# Shaping a minibinder against an archaeal riboflavin kinase

The methionine that begins the chain of this archaeal riboflavin kinase is also part of the binding site. It offers a flexible, nonpolar side chain beside a helical surface that mixes hydrophobic and charged residues.

Target sequence: MPLLLELARQGTEEKFCEVSSRELAEQVDSSRQTVDRRLDQLSEANLIDRELGPEGQAIRLTSEGSHFLRSIWMNLEEVYGAPPEALELSGRVTSGMGEGSYYVGKEEYRKQFREKLGFDPYPGTFDIKLDVRSLMLKKRLEISEGIKIEGFATEERSFGDVKCFPAKIKEEEAAVVLPSRTYQEEDVIEVVSPAKIRRKYGLEDGDGVSVEVEL

Starting minibinder, 92 residues: GEKEKLRKQILDLAKEADDYLKNGKSSLQAAMLGFQLANIFEENDVDALADDKKSDEVKRIITAVVNFPGSSPDARTVKAGARLIAAALGLN

All structures and binding effects described here are predicted by computation rather than measured. Each design mutates the running best binder, initially the starting sequence, and is compared with it.

## Design 1: L28→I, A31→M, A80→L, R83→K

On binder helix 2, L28 touches target V79 and hydrogen-bonds through its backbone to target N75, which binder A31 also meets. On helix 5, A80 rests on target F68, while R83 contacts target A45 and forms a salt bridge with target E64.

Computed binding goes down, and the mutations are dropped. No reliable pose emerges, so crowding from the enlarged alanine positions is only a guess.

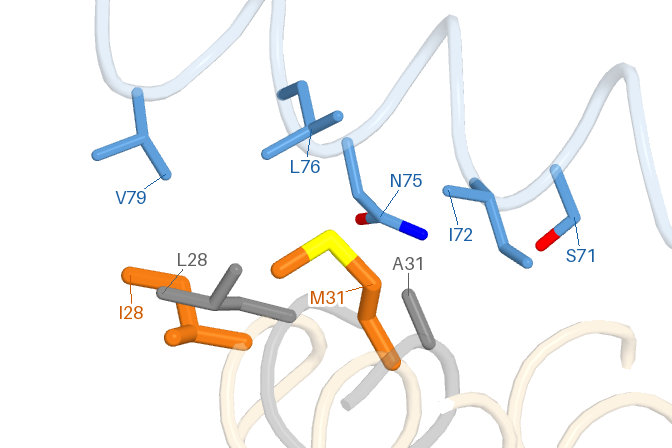
A31→M and L28→I near target I72, N75 and V79, with old side chains gray, new ones orange and target residues blue. In every panel, a dashed line is a polar contact in that particular model; a bond that most other predictions lack is treated as absent in the text.

## Design 2: F41→W

F41, on binder helix 2, lies against target R38 and Q41. The tryptophan version is superior by the score and becomes the running best.

W41 keeps those contacts, reaches target L42 and hydrogen-bonds to target Q41. A larger ring with a polar NH probably suits this partly polar patch, outweighing the loss of binder R83's salt bridge.

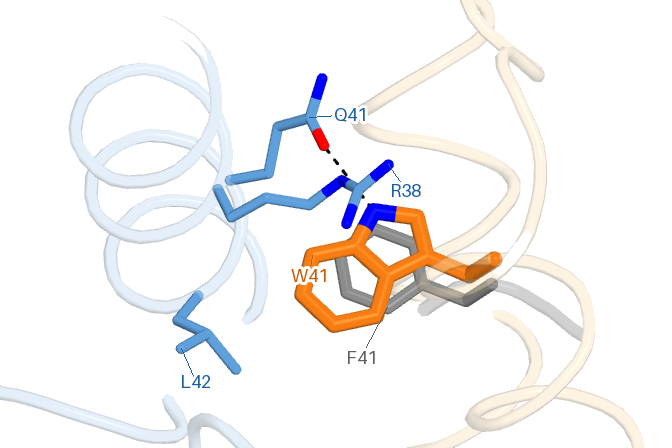
F41→W beside target R38, Q41 and L42.

## Design 3: S27→N, E42→N, R76→K, R83→E

On helix 2, S27 grazes target N75, and E42 covers target M1 to L3, hydrogen-bonding to the L3 backbone. On helix 5, R76 pairs with target E64, and R83 contacts target A45.

Computed binding goes down sharply, with no trustworthy pose. Shortening residue 42 or placing an acid near target E64 could be responsible, but the effects cannot be separated.

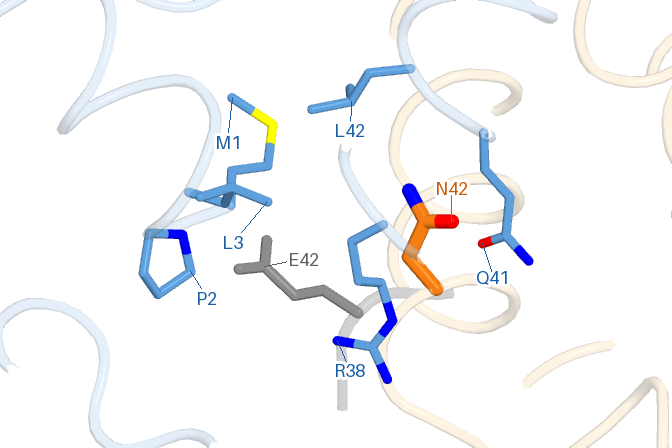
E42→N, laid onto the earlier pose, near target M1, P2 and L3.

## Design 4: L28→E, A80→S

Binder L28 now touches and hydrogen-bonds to target N75, and binder A80 sits on target F68. The pair is expected to help, and both mutations carry forward.

E28 forms a salt bridge with target R133, S80 stays against target F68, and binder T77 gains contact with target S71. The charge pair is a plausible contributor, though neither mutation is tested alone.

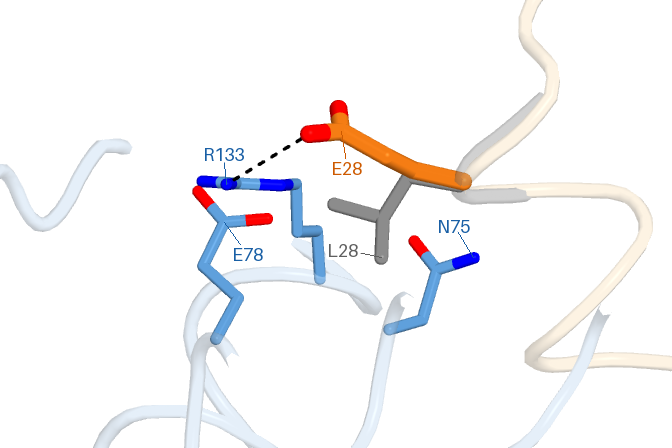
L28→E near target N75, E78 and R133, with the old binder laid onto the new pose.

## Design 5: E42→F

Binder E42 lies along the target's N-terminus, hydrogen-bonded to the backbone of target L3. Phenylalanine here is inferior by the score.

The ring touches target P2, L3, V28 and R38 but loses the hydrogen bond. Exposed backbone NH groups at the start of a helix welcome a carboxylate, and nonpolar contact seems a poor substitute.

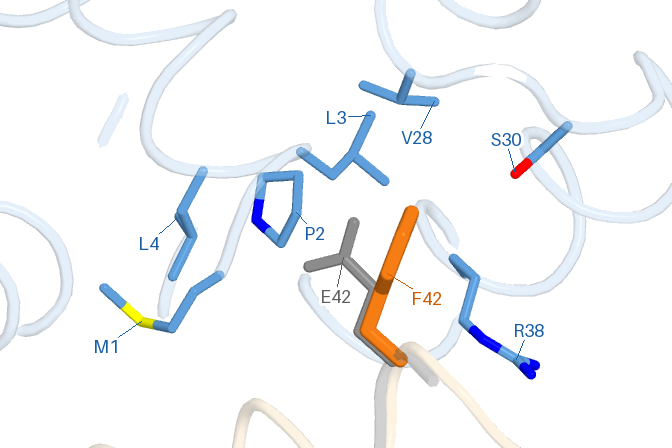
E42→F among target P2, L3, V28 and R38.

## Design 6: G34→A, N39→D

On helix 2, G34 is just within reach of target F68 and I72, and N39 hydrogen-bonds to the backbone of target M1. Together the mutations are expected to hurt.

A34 settles against target F68 and I72, but D39 has no lasting partner. Binder E42 also loses its packing against target L3, and binder T77 leaves target F68. These losses may outweigh the added methyl group.

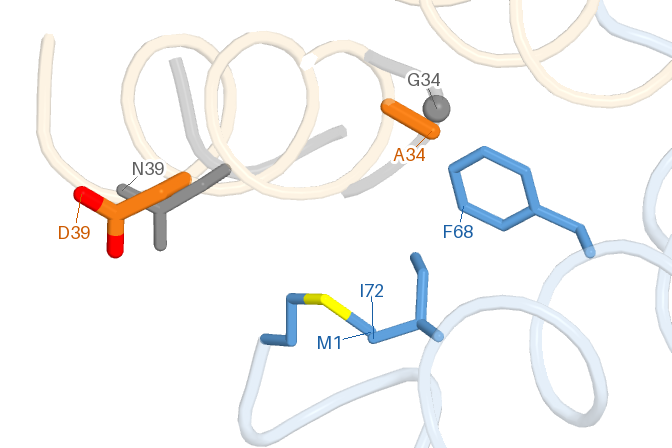
G34→A and N39→D with target M1, F68 and I72.

## Design 7: G81→I

G81, on binder helix 5, only brushes target F68. With isoleucine, computed binding goes down steeply.

I81 now presses on that ring, while binder S80 loses contact with it. The likely reason is that a bulky, branched side chain obstructs the close approach that glycine allows.

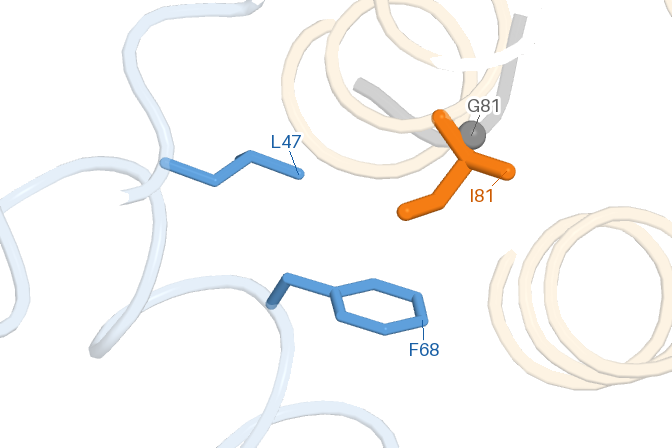
G81→I next to target L47 and F68.

## Design 8: S27→V, E43→D

At opposite ends of helix 2, S27 skims target N75, and E43 skims target M1 and P2. Computed binding is essentially unchanged, and the running best stays.

Neither new residue holds a steady contact, which suggests that these positions have little to lose.

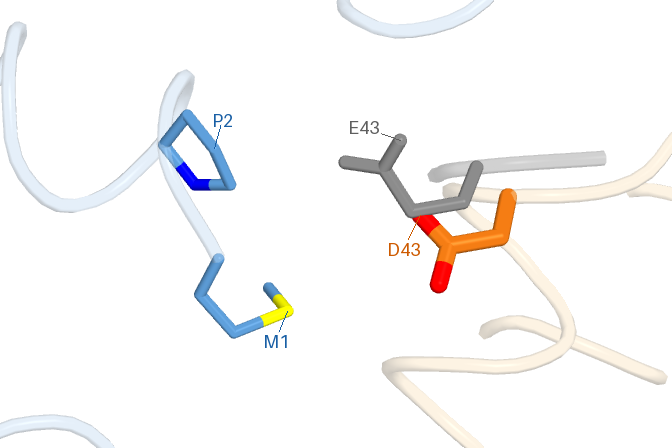
E43→D near target M1 and P2.

## Design 9: E28→D, G34→A, T63→K, A87→I

Binder E28 pairs with target R133, and binder G34 grazes target F68 and I72. T63, on helix 4, has no steady partner, while A87, on helix 5, touches target Q41 and E44.

Computed binding goes up, and all four mutations enter the running best. I87 extends its contacts to target A45, and binder W41 gains a backbone hydrogen bond to target R38. D28 gives up the salt bridge, A34 makes only glancing contact, and K63 remains unengaged. Fuller packing at 87 is a reasonable explanation, but this design alone cannot establish it.

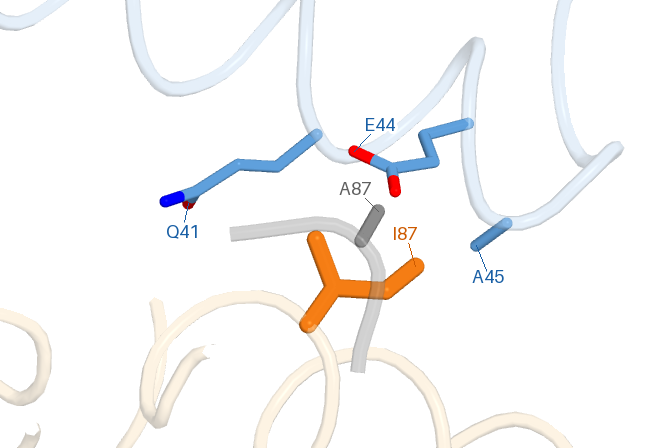
A87→I against target Q41, E44 and A45.

## Design 10: M32→L, S80→A

M32, on helix 2, leans on target R133, and S80, on helix 5, meets target F68. This design is far inferior by the score.

The pose shifts: L32 loses steady contact, A80 meets target M1 instead, and binder W41 and E42 lose interactions with target L4. Methionine's reach or serine's hydroxyl may help seat the binder, though the earliest designs accommodate alanine at 80.

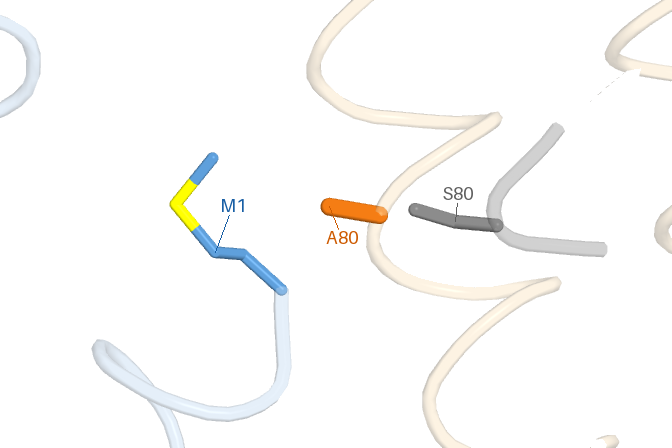
S80→A near target M1, with the old binder laid onto the new pose.

## Design 11: Q9→D, A38→V, N39→Y, D45→E

On helix 1, Q9 grazes target E186. On helix 2, A38 touches target M1 and F68, and N39 also meets that methionine. Binder D45, in a loop, brushes target R37 and R38.

The combination is expected to hurt greatly. E45 gains a salt bridge with target R37, but D9 has no partner, V38 and Y39 both lose target M1, and contacts with target L4 disappear. Extra bulk probably disturbs the fit around the target's N-terminus.

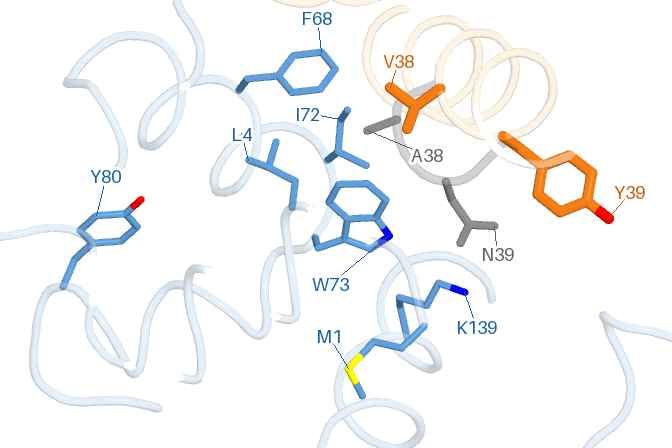
A38→V and N39→Y near target M1, L4, F68 and Y80.

## Design 12: K5→F, N39→G

K5, on helix 1, scarcely reaches target Q184, while binder N39 rests on target M1. The result is about level by the score, so neither mutation is kept.

F5 finds target E185. Binder G39 and A38 slip away from target M1 as binder E43 takes it up, so gains and losses may cancel.

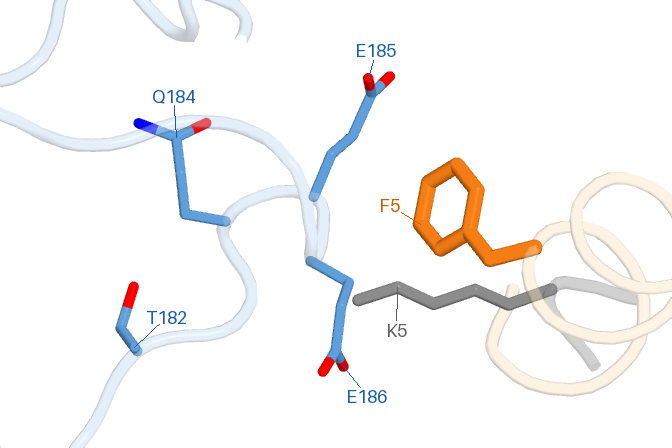
K5→F beside target Q184, E185 and E186.

## Design 13: Q36→M, P73→D, R76→K, G81→V

Q36, on helix 2, touches target M136. On helix 5, the P73 backbone hydrogen-bonds to target H67, R76 pairs with target E64, and G81 skims target F68.

Computed binding goes down by a wide margin, and the binder cannot be placed with confidence. A branched residue at 81 echoes Design 7, although the other mutations may share the blame.

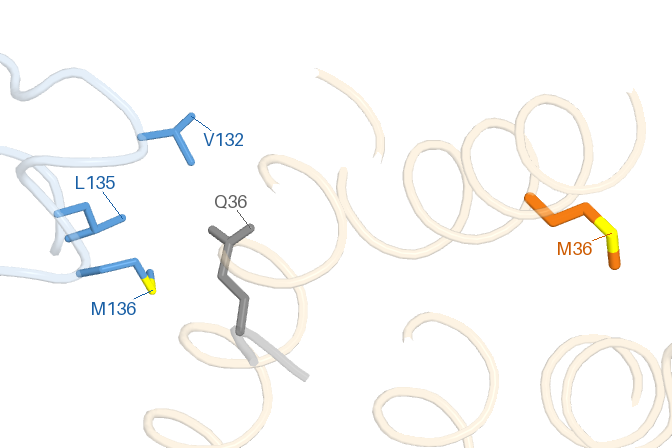
Q36→M, laid onto the earlier pose, near target V132, L135 and M136.

## Design 14: N39→D

Binder N39, which lies against target M1, now changes alone. Computed binding holds roughly steady, and asparagine stays.

D39 trades that contact for a hydrogen bond to target Y80 and a salt bridge with target K139, apparently an even exchange. It finds no such partners in Design 6, so its effect seems to depend on the surrounding sequence.

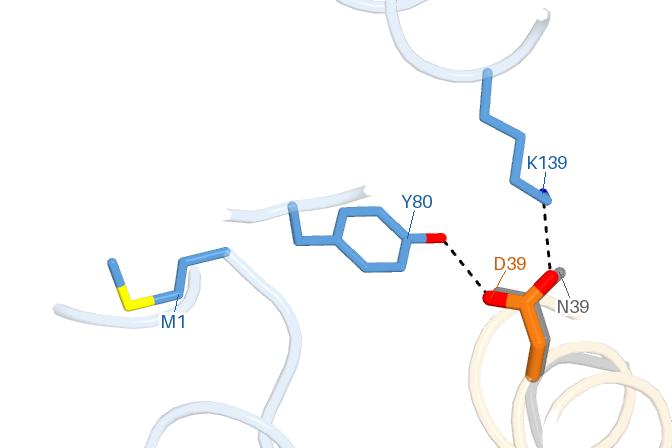
N39→D with target M1, Y80 and K139.

## Design 15: I87→A

Binder I87 spans target Q41, E44 and A45. Returning it to alanine is expected to hurt.

A87 reaches only target Q41, and binder W41 loses its backbone hydrogen bond to target R38. This isolated reversal supports the inference that isoleucine's packing contributes to the gain in Design 9.

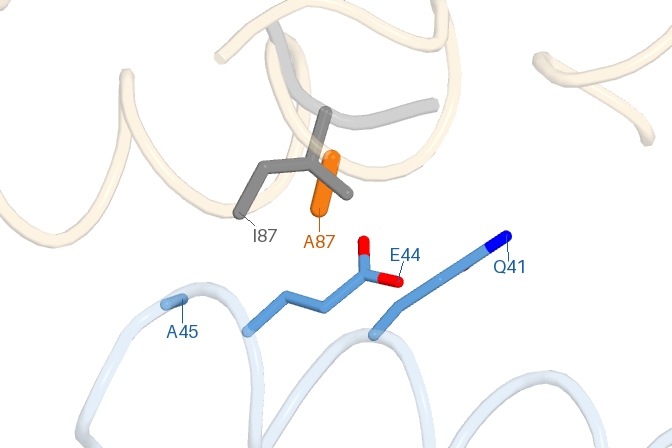
I87→A facing target Q41, E44 and A45.

## Design 16: D51→K

D51 sits in a binder loop with no stable contact to the target. After the charge reversal, computed binding goes down.

K51 has no steady partner either, so the contacts do not explain the result.

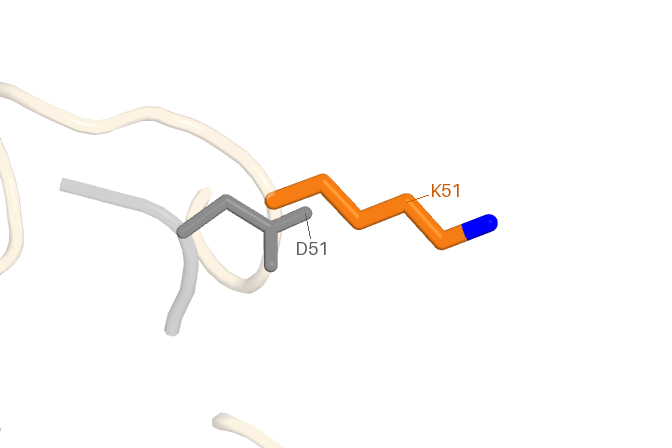
D51→K, with no target residue close enough to draw.

## What this target wants from a binder

Design 9 is the best overall, far superior to the start by the score and with a confidently predicted interface. It carries L28→D, G34→A, F41→W, T63→K, A80→S and A87→I.

Final sequence: GEKEKLRKQILDLAKEADDYLKNGKSSDQAAMLAFQLANIWEENDVDALADDKKSDEVKRIIKAVVNFPGSSPDARTVKSGARLIAIALGLN

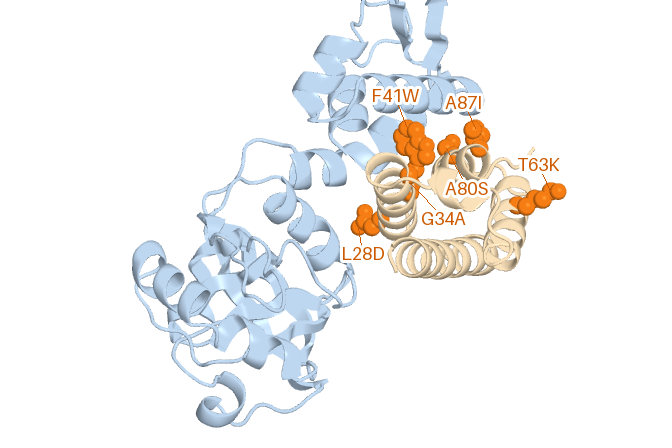
The final complex, with the target pale blue, the binder pale orange and side chains that differ from the start as orange spheres.

The predictions favor an interface carried by binder helices 2 and 5. The best-supported choices are tryptophan at 41 against target R38, Q41 and L42, glutamate at 42 for the target's N-terminal backbone, and a larger aliphatic residue such as isoleucine at 87.

In the final model, binder F35 also fills a largely hydrophobic patch around target I72, L76 and V79, while binder D47 and R76 pair with target R37 and E64, respectively. None of these is tested alone. Likewise, the case for keeping binder M32, A38, S80 and R83 rests on grouped mutations.

The predictions disfavor replacing glycine at binder position 81 with a branched residue, exchanging the carboxylate at 42 for a nonpolar ring, and putting lysine at 51. Added bulk at 38 and 39 is also suspect. Larger side chains appear useful along the target helix bearing Q41, whereas small ones seem to fit best opposite target F68.